Substitutions in a minibinder against a bacterial desulfoferrodoxin domain protein

The starting design was a helical minibinder of 90 residues, set against a bacterial desulfoferrodoxin ferrous iron-binding domain-containing protein.

Starting design: HQRRARLTFEELREFVRRLARERGVDYELIERLMDEYAPDFEDYEELRRELVRRLGRVGQEAALDFTGLFERAVYDAEQAARRRRRRRRQ

Target: MSDRREFLKISLAAAAGMAAAHVLPASAESAALPDGIVYSAEKPGKWSEKVKSHAPVATVNGNKVSVKTEHGMSEEHYIVRHTLVSKTGEVLGEKTFHPSDKEAVSVFEIPAGHTALFATSFCNKHDFWVTAFTI

All structures and binding effects were predicted by computer, not measured.

The binder's fourth helix lay across the target's strands, with Gln60, Leu64, Thr67, Glu71, Arg72 and Tyr75 covering a surface that included target Phe118, Phe122 and Phe128. From the third helix, Glu45 and Arg48 formed salt bridges with target Arg81 and Glu94, respectively. From the first, Arg23 reached the target's loops at Gly36, Ile37 and Asp127. Each round began from the best design so far, called the baseline.

Round 1. V52A shortened a third-helix valine that rested against target Gly89. Predicted binding rose relative to the starting design, and the substitution was kept. Ala52 only grazed target Thr88 and Gly89, and the binder shifted. A smaller side chain beside this loop may have let the rest of the interface settle more comfortably.

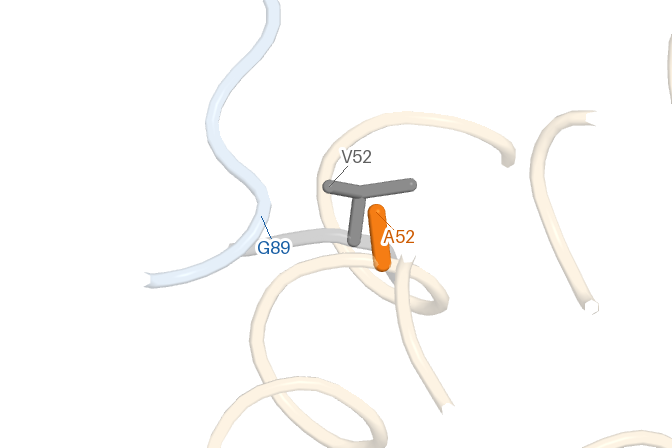
V52A beside target Gly89, with the old binder laid onto the new pose; the old side chain is gray, the new one orange and target residues blue. Here and below, any dashes link polar atoms that lie close in one sampled model; the text counts only contacts that most of the models share.

Round 2. Q60I replaced a fourth-helix glutamine lying against target Lys87 and Phe118. Carrying it, the binder was predicted to bind better than the baseline, and Ile60 was retained. The isoleucine touched the same partners, probably suiting the aromatic ring and the lysine's hydrocarbon stem better than an amide had. As the binder moved, its Val25 met target Ile37, while its Arg49 reached target Val91 and formed a salt bridge with Glu94.

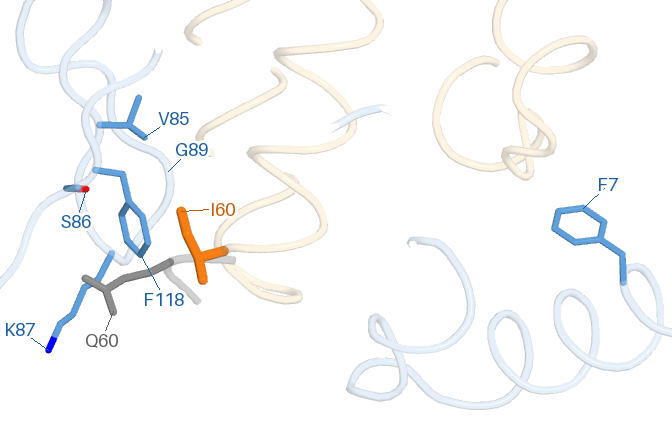
Q60I among target Val85, Lys87 and Phe118.

Round 3. R72E reversed the charge of a fourth-helix arginine that touched target Phe122, hydrogen-bonded to the Asn124 backbone and paired with Asp127. The prediction made it a heavy loss for binding, and it was discarded. The variant could not be placed reliably, so its contacts were unknown. Glutamate presumably replaced attraction to target Asp127 with repulsion.

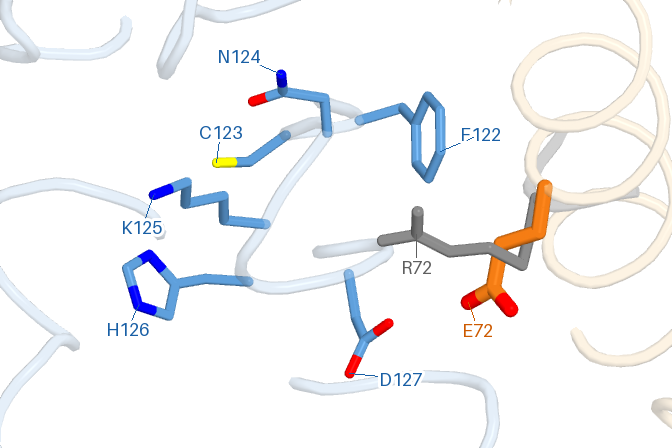
R72E laid onto the earlier design's pose, near target Phe122, Asn124 and Asp127.

Round 4. E14R+D65Q changed a first-helix glutamate with no consistent target contact and a fourth-helix aspartate that brushed target Ile37 and Val38. Modelled binding moved upward, and both substitutions entered the baseline. Each new residue engaged the target as little as its predecessor, while a shift separated binder Arg23 from target Asp127 and binder Tyr75 from target Tyr78. These contacts did not explain the gain, and neither substitution could be credited alone.

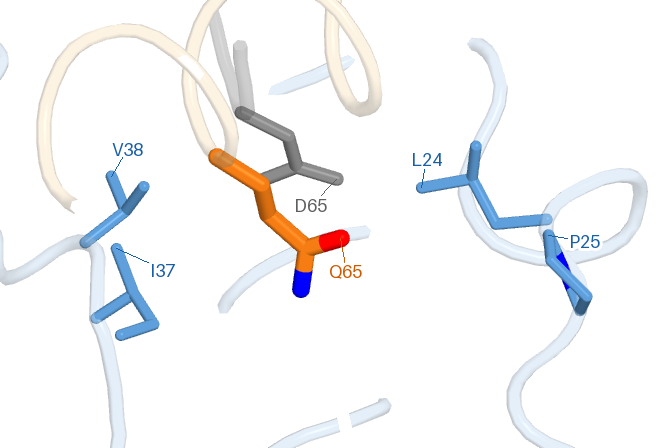
D65Q near target Ile37 and Val38.

Round 5. Y75F removed the hydroxyl from a fourth-helix tyrosine that lay against target Val80, Phe122 and Asn124 and hydrogen-bonded to the last. The variant was expected to bind much like the baseline, which kept its tyrosine. Phe75 lost the hydrogen bond but preserved the packing and added target Tyr78. Either the ring mattered more than the hydroxyl, or the extra contact offset the loss.

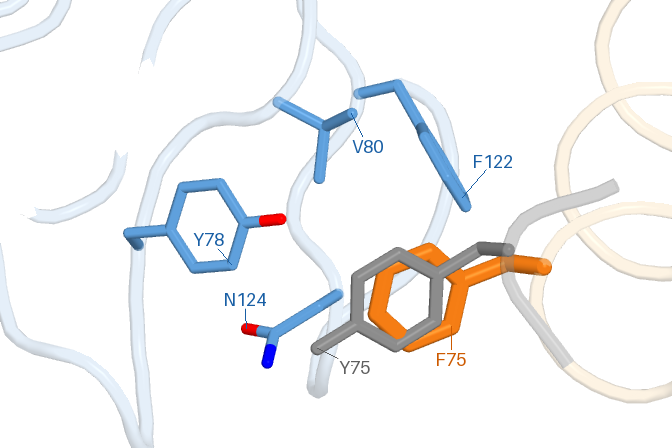
Y75F among target Tyr78, Val80, Phe122 and Asn124.

Round 6. R72Y exchanged the arginine that engaged target Phe122, Asp127 and the backbone of Cys123 and Asn124 for an aromatic residue. This was a large setback for predicted binding, and Arg72 stayed. Tyr72 still touched Phe122 and hydrogen-bonded to Asp127, but the salt bridge and backbone bonds were gone. Contacts gained elsewhere did not compensate, suggesting that the site favored arginine's combination of positive charge and several hydrogen-bond donors.

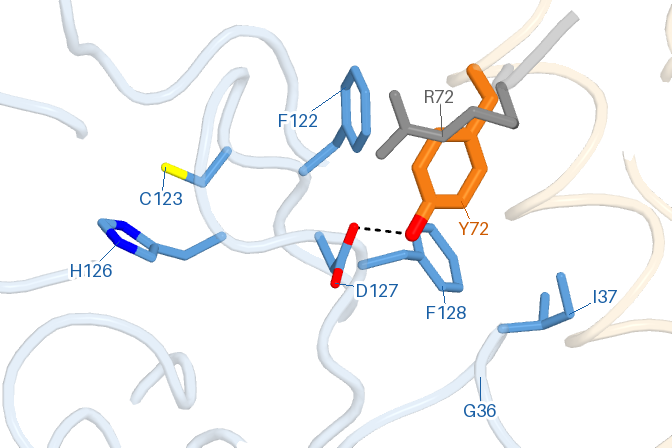
R72Y beside target Phe122, Cys123 and Asp127.

Round 7. D26Q+Y75F altered a binder loop aspartate with no regular partner and again removed the hydroxyl bonded to target Asn124. Computed binding fell below the baseline, so the pair was dropped. Gln26 met target Ile37 and Phe75 packed as in round 5, but binder Arg23 and Arg72 lost their bonds to the backbones of target Gly36 and Cys123, respectively. Since Y75F alone had been neutral, D26Q or the combination was the likely cause.

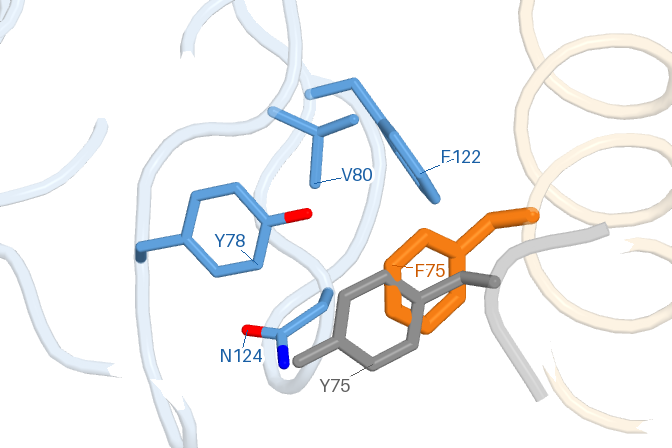
Y75F with target Tyr78, Val80, Phe122 and Asn124 around it.

Round 8. E61V replaced a fourth-helix glutamate that made no lasting contact with the target. With valine there, the binder was predicted to bind about as well as the baseline, and the substitution was not adopted. Although the binder moved, Val61 likewise found no stable partner, consistent with a position outside the main interface.

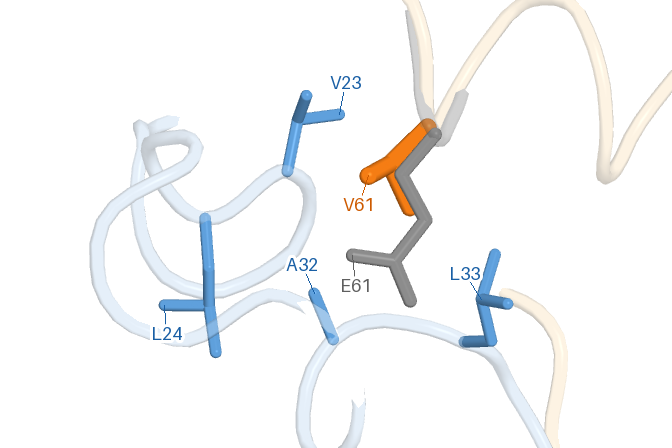
E61V near target Val23, Leu24, Ala32 and Leu33, with the old binder laid onto the new pose.

Round 9. E61M put a longer hydrophobic side chain in place of the same unengaged glutamate. It counted as a loss for modelled binding and was set aside. Met61 reached target Leu33, while binder Arg23 and Tyr75 regained target Asp127 and Tyr78, respectively. The decline was unexplained by these additions: more contacts did not guarantee a better prediction.

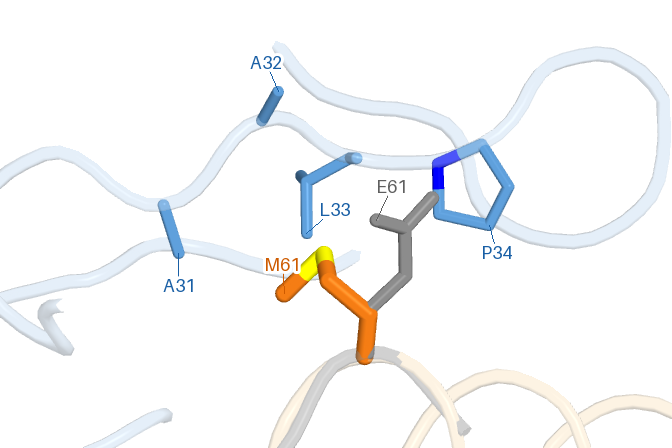
E61M near target Leu33 and Pro34, with the old binder superposed on the new pose.

Round 10. D40A+E61A trimmed acidic residues in the second and fourth helices, neither in sustained contact with the target. Predicted binding moved downward, and the baseline stood. The alanines also stayed clear of the target. The shifted binder gained some contacts but lost the bond from its Arg72 to the target Cys123 backbone, leaving no clear cause and no way to separate the substitutions.

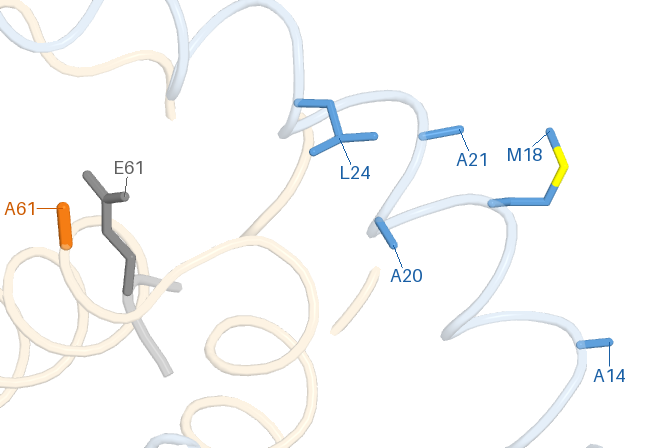
E61A with target Met18, Ala21 and Leu24.

Round 11. L69Y+E71N changed two fourth-helix residues: a leucine that skimmed target Ile37, and a glutamate that lay against target Arg81, Phe122 and Phe128 and formed a salt bridge with the arginine. Carrying both, the binder was expected to bind far worse, and neither was kept. Tyr69 settled against Ile37, which binder Arg23 no longer touched, and Asn71 retained only Phe122. The broken salt bridge was a plausible cause, though the tyrosine may also have displaced Arg23.

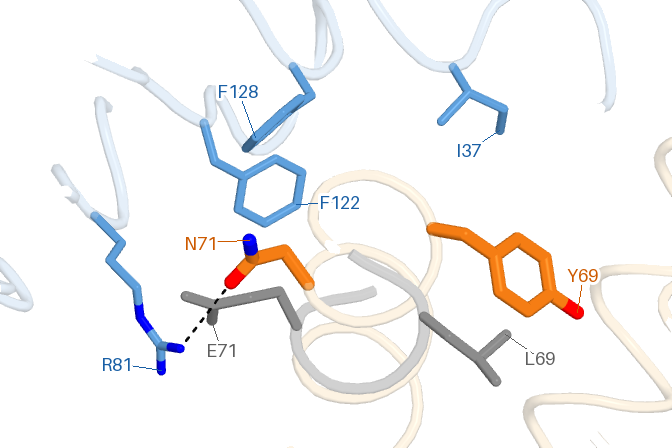
L69Y+E71N among target Ile37, Arg81, Phe122 and Phe128.

Round 12. G24P+Q65T replaced a binder loop glycine that grazed target Leu33 and the glutamine lightly touching target Ile37 and Val38. The pair was a losing one for computed binding and was rejected. Pro24 had no persistent partner, Thr65 rested on target Pro34 and Ile37, and binder Arg72 lost its bond to target Cys123. Proline may have strained the loop, or the branched threonine may have suited the helix poorly.

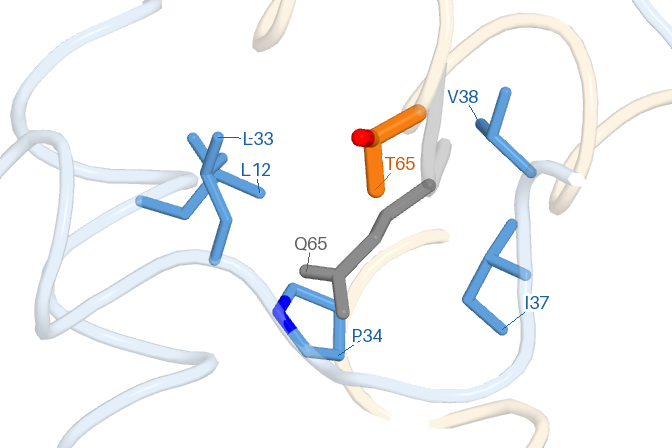
Q65T near target Pro34, Ile37 and Val38, with the old binder laid onto the new pose.

Round 13. R72D put a short acidic side chain in place of the arginine that met target Phe122, Asp127 and the nearby backbone. Modelled binding dropped steeply, and the baseline was unchanged. As with glutamate, no dependable arrangement emerged. Repulsion from Asp127 probably contributed, but the uncharged tyrosine of round 6 suggested that losing arginine was costly in itself.

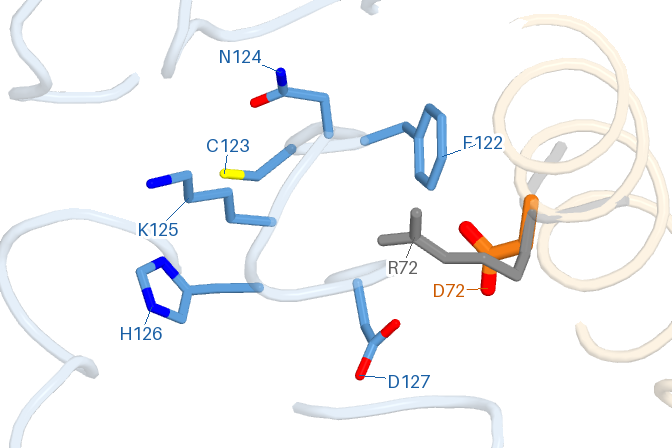
R72D laid onto the earlier design's pose, beside target Phe122, Cys123, Asn124 and Asp127.

Round 14. V16M+E45D enlarged a first-helix valine with no stable target contact and shortened the third-helix glutamate paired with target Arg81. The resulting binder was predicted to bind better and became the baseline. Met16 stayed off the interface, and Asp45 preserved the salt bridge despite lying near the like charge of target Glu94. Binder Arg23 added a backbone-to-backbone hydrogen bond with target Gly36 and recovered Asp127, and binder Arg48 packed against Arg81, although binder Arg72 lost its bond to target Cys123. These adjustments may have produced the gain, but neither substitution was tested alone.

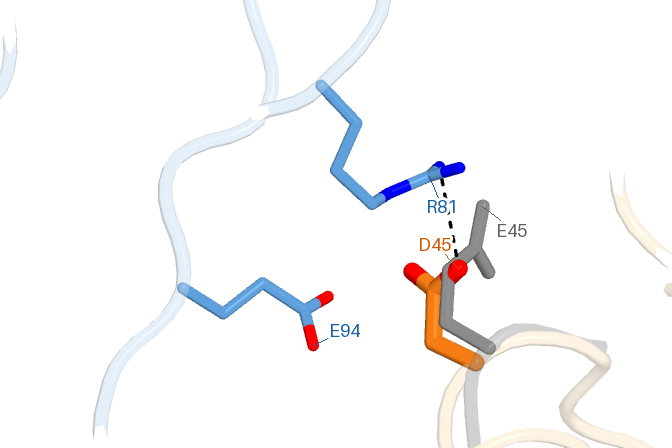
E45D beside target Arg81 and Glu94.

Round 15. R23W+D45Y put aromatic rings in place of the arginine that engaged target Gly36, Ile37 and Asp127 and the aspartate paired with target Arg81. This was a severe loss for predicted binding, and both were discarded. Trp23 kept only Ile37, and Tyr45 merely leaned on Arg81. Packing apparently could not replace the salt bridges and the hydrogen bonds to Gly36, though each substitution's share was unknown.

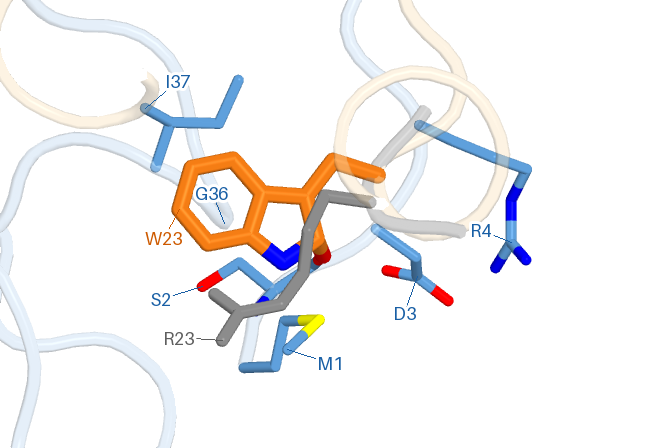
R23W near target Gly36 and Ile37, with the old binder superposed on the new pose.

Round 16. G68Y added a large ring at a fourth-helix glycine that just reached target Ile37 and Phe128. Computed binding sank far below the baseline, and glycine was retained. Tyr68 pressed against both residues, but the binder shifted, its Arg23 losing the packing and backbone-to-backbone bond with target Gly36, and its Arg48 the packing with target Arg81. The ring probably acted as a wedge where the helix had little room.

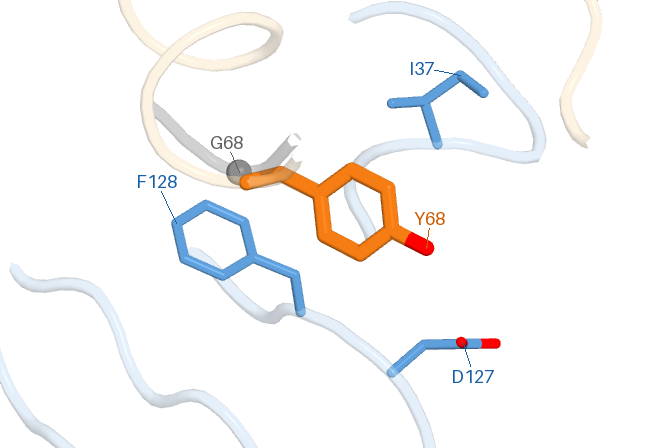
G68Y among target Ile37, Asp127 and Phe128.

The best design came from round 14 and carried E14R+V16M+E45D+V52A+Q60I+D65Q. It was predicted to bind far better than the starting design, with a confidently modelled interface.

Final design: HQRRARLTFEELRRFMRRLARERGVDYELIERLMDEYAPDFEDYDELRRELARRLGRVGIEAALQFTGLFERAVYDAEQAARRRRRRRRQ

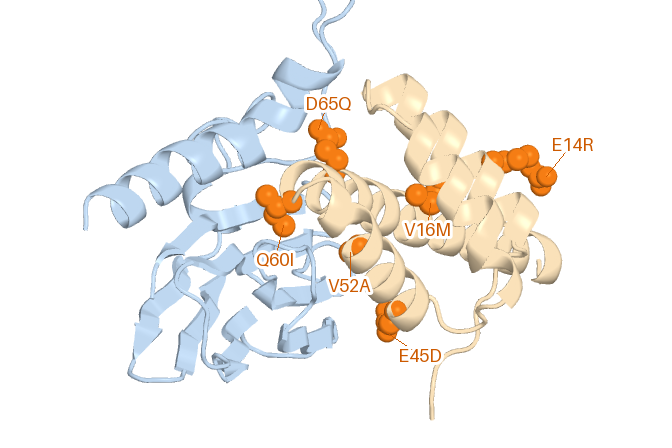
The final complex, with the target pale blue, the binder pale orange and side chains that differ from the start as orange spheres.

Against this target, the predictions favored a hydrophobic helix face flanked by matched charges. Binder Ile60, Leu64 and Thr67 covered target Phe118, Phe128 and Val130, and either tyrosine or phenylalanine served at binder position 75 beside target Phe122. The clearest preference was for binder Arg72, facing target Asp127 and the adjacent backbone. Paired substitutions also supported, less directly, binder Arg23 at the target's Gly36 loop and acidic residues at binder positions 45 and 71 opposite target Arg81. Binder Arg48 and Arg49 complemented target Glu94 but were never varied.

The predictions also favored small residues where the binder passed close to the target, namely alanine at position 52 and glycine at 68. They argued against adding bulk there, placing acids opposite target Asp127, trading salt bridges for aromatic packing, or relying on extra contacts along the target loop from Leu33 to Ile37.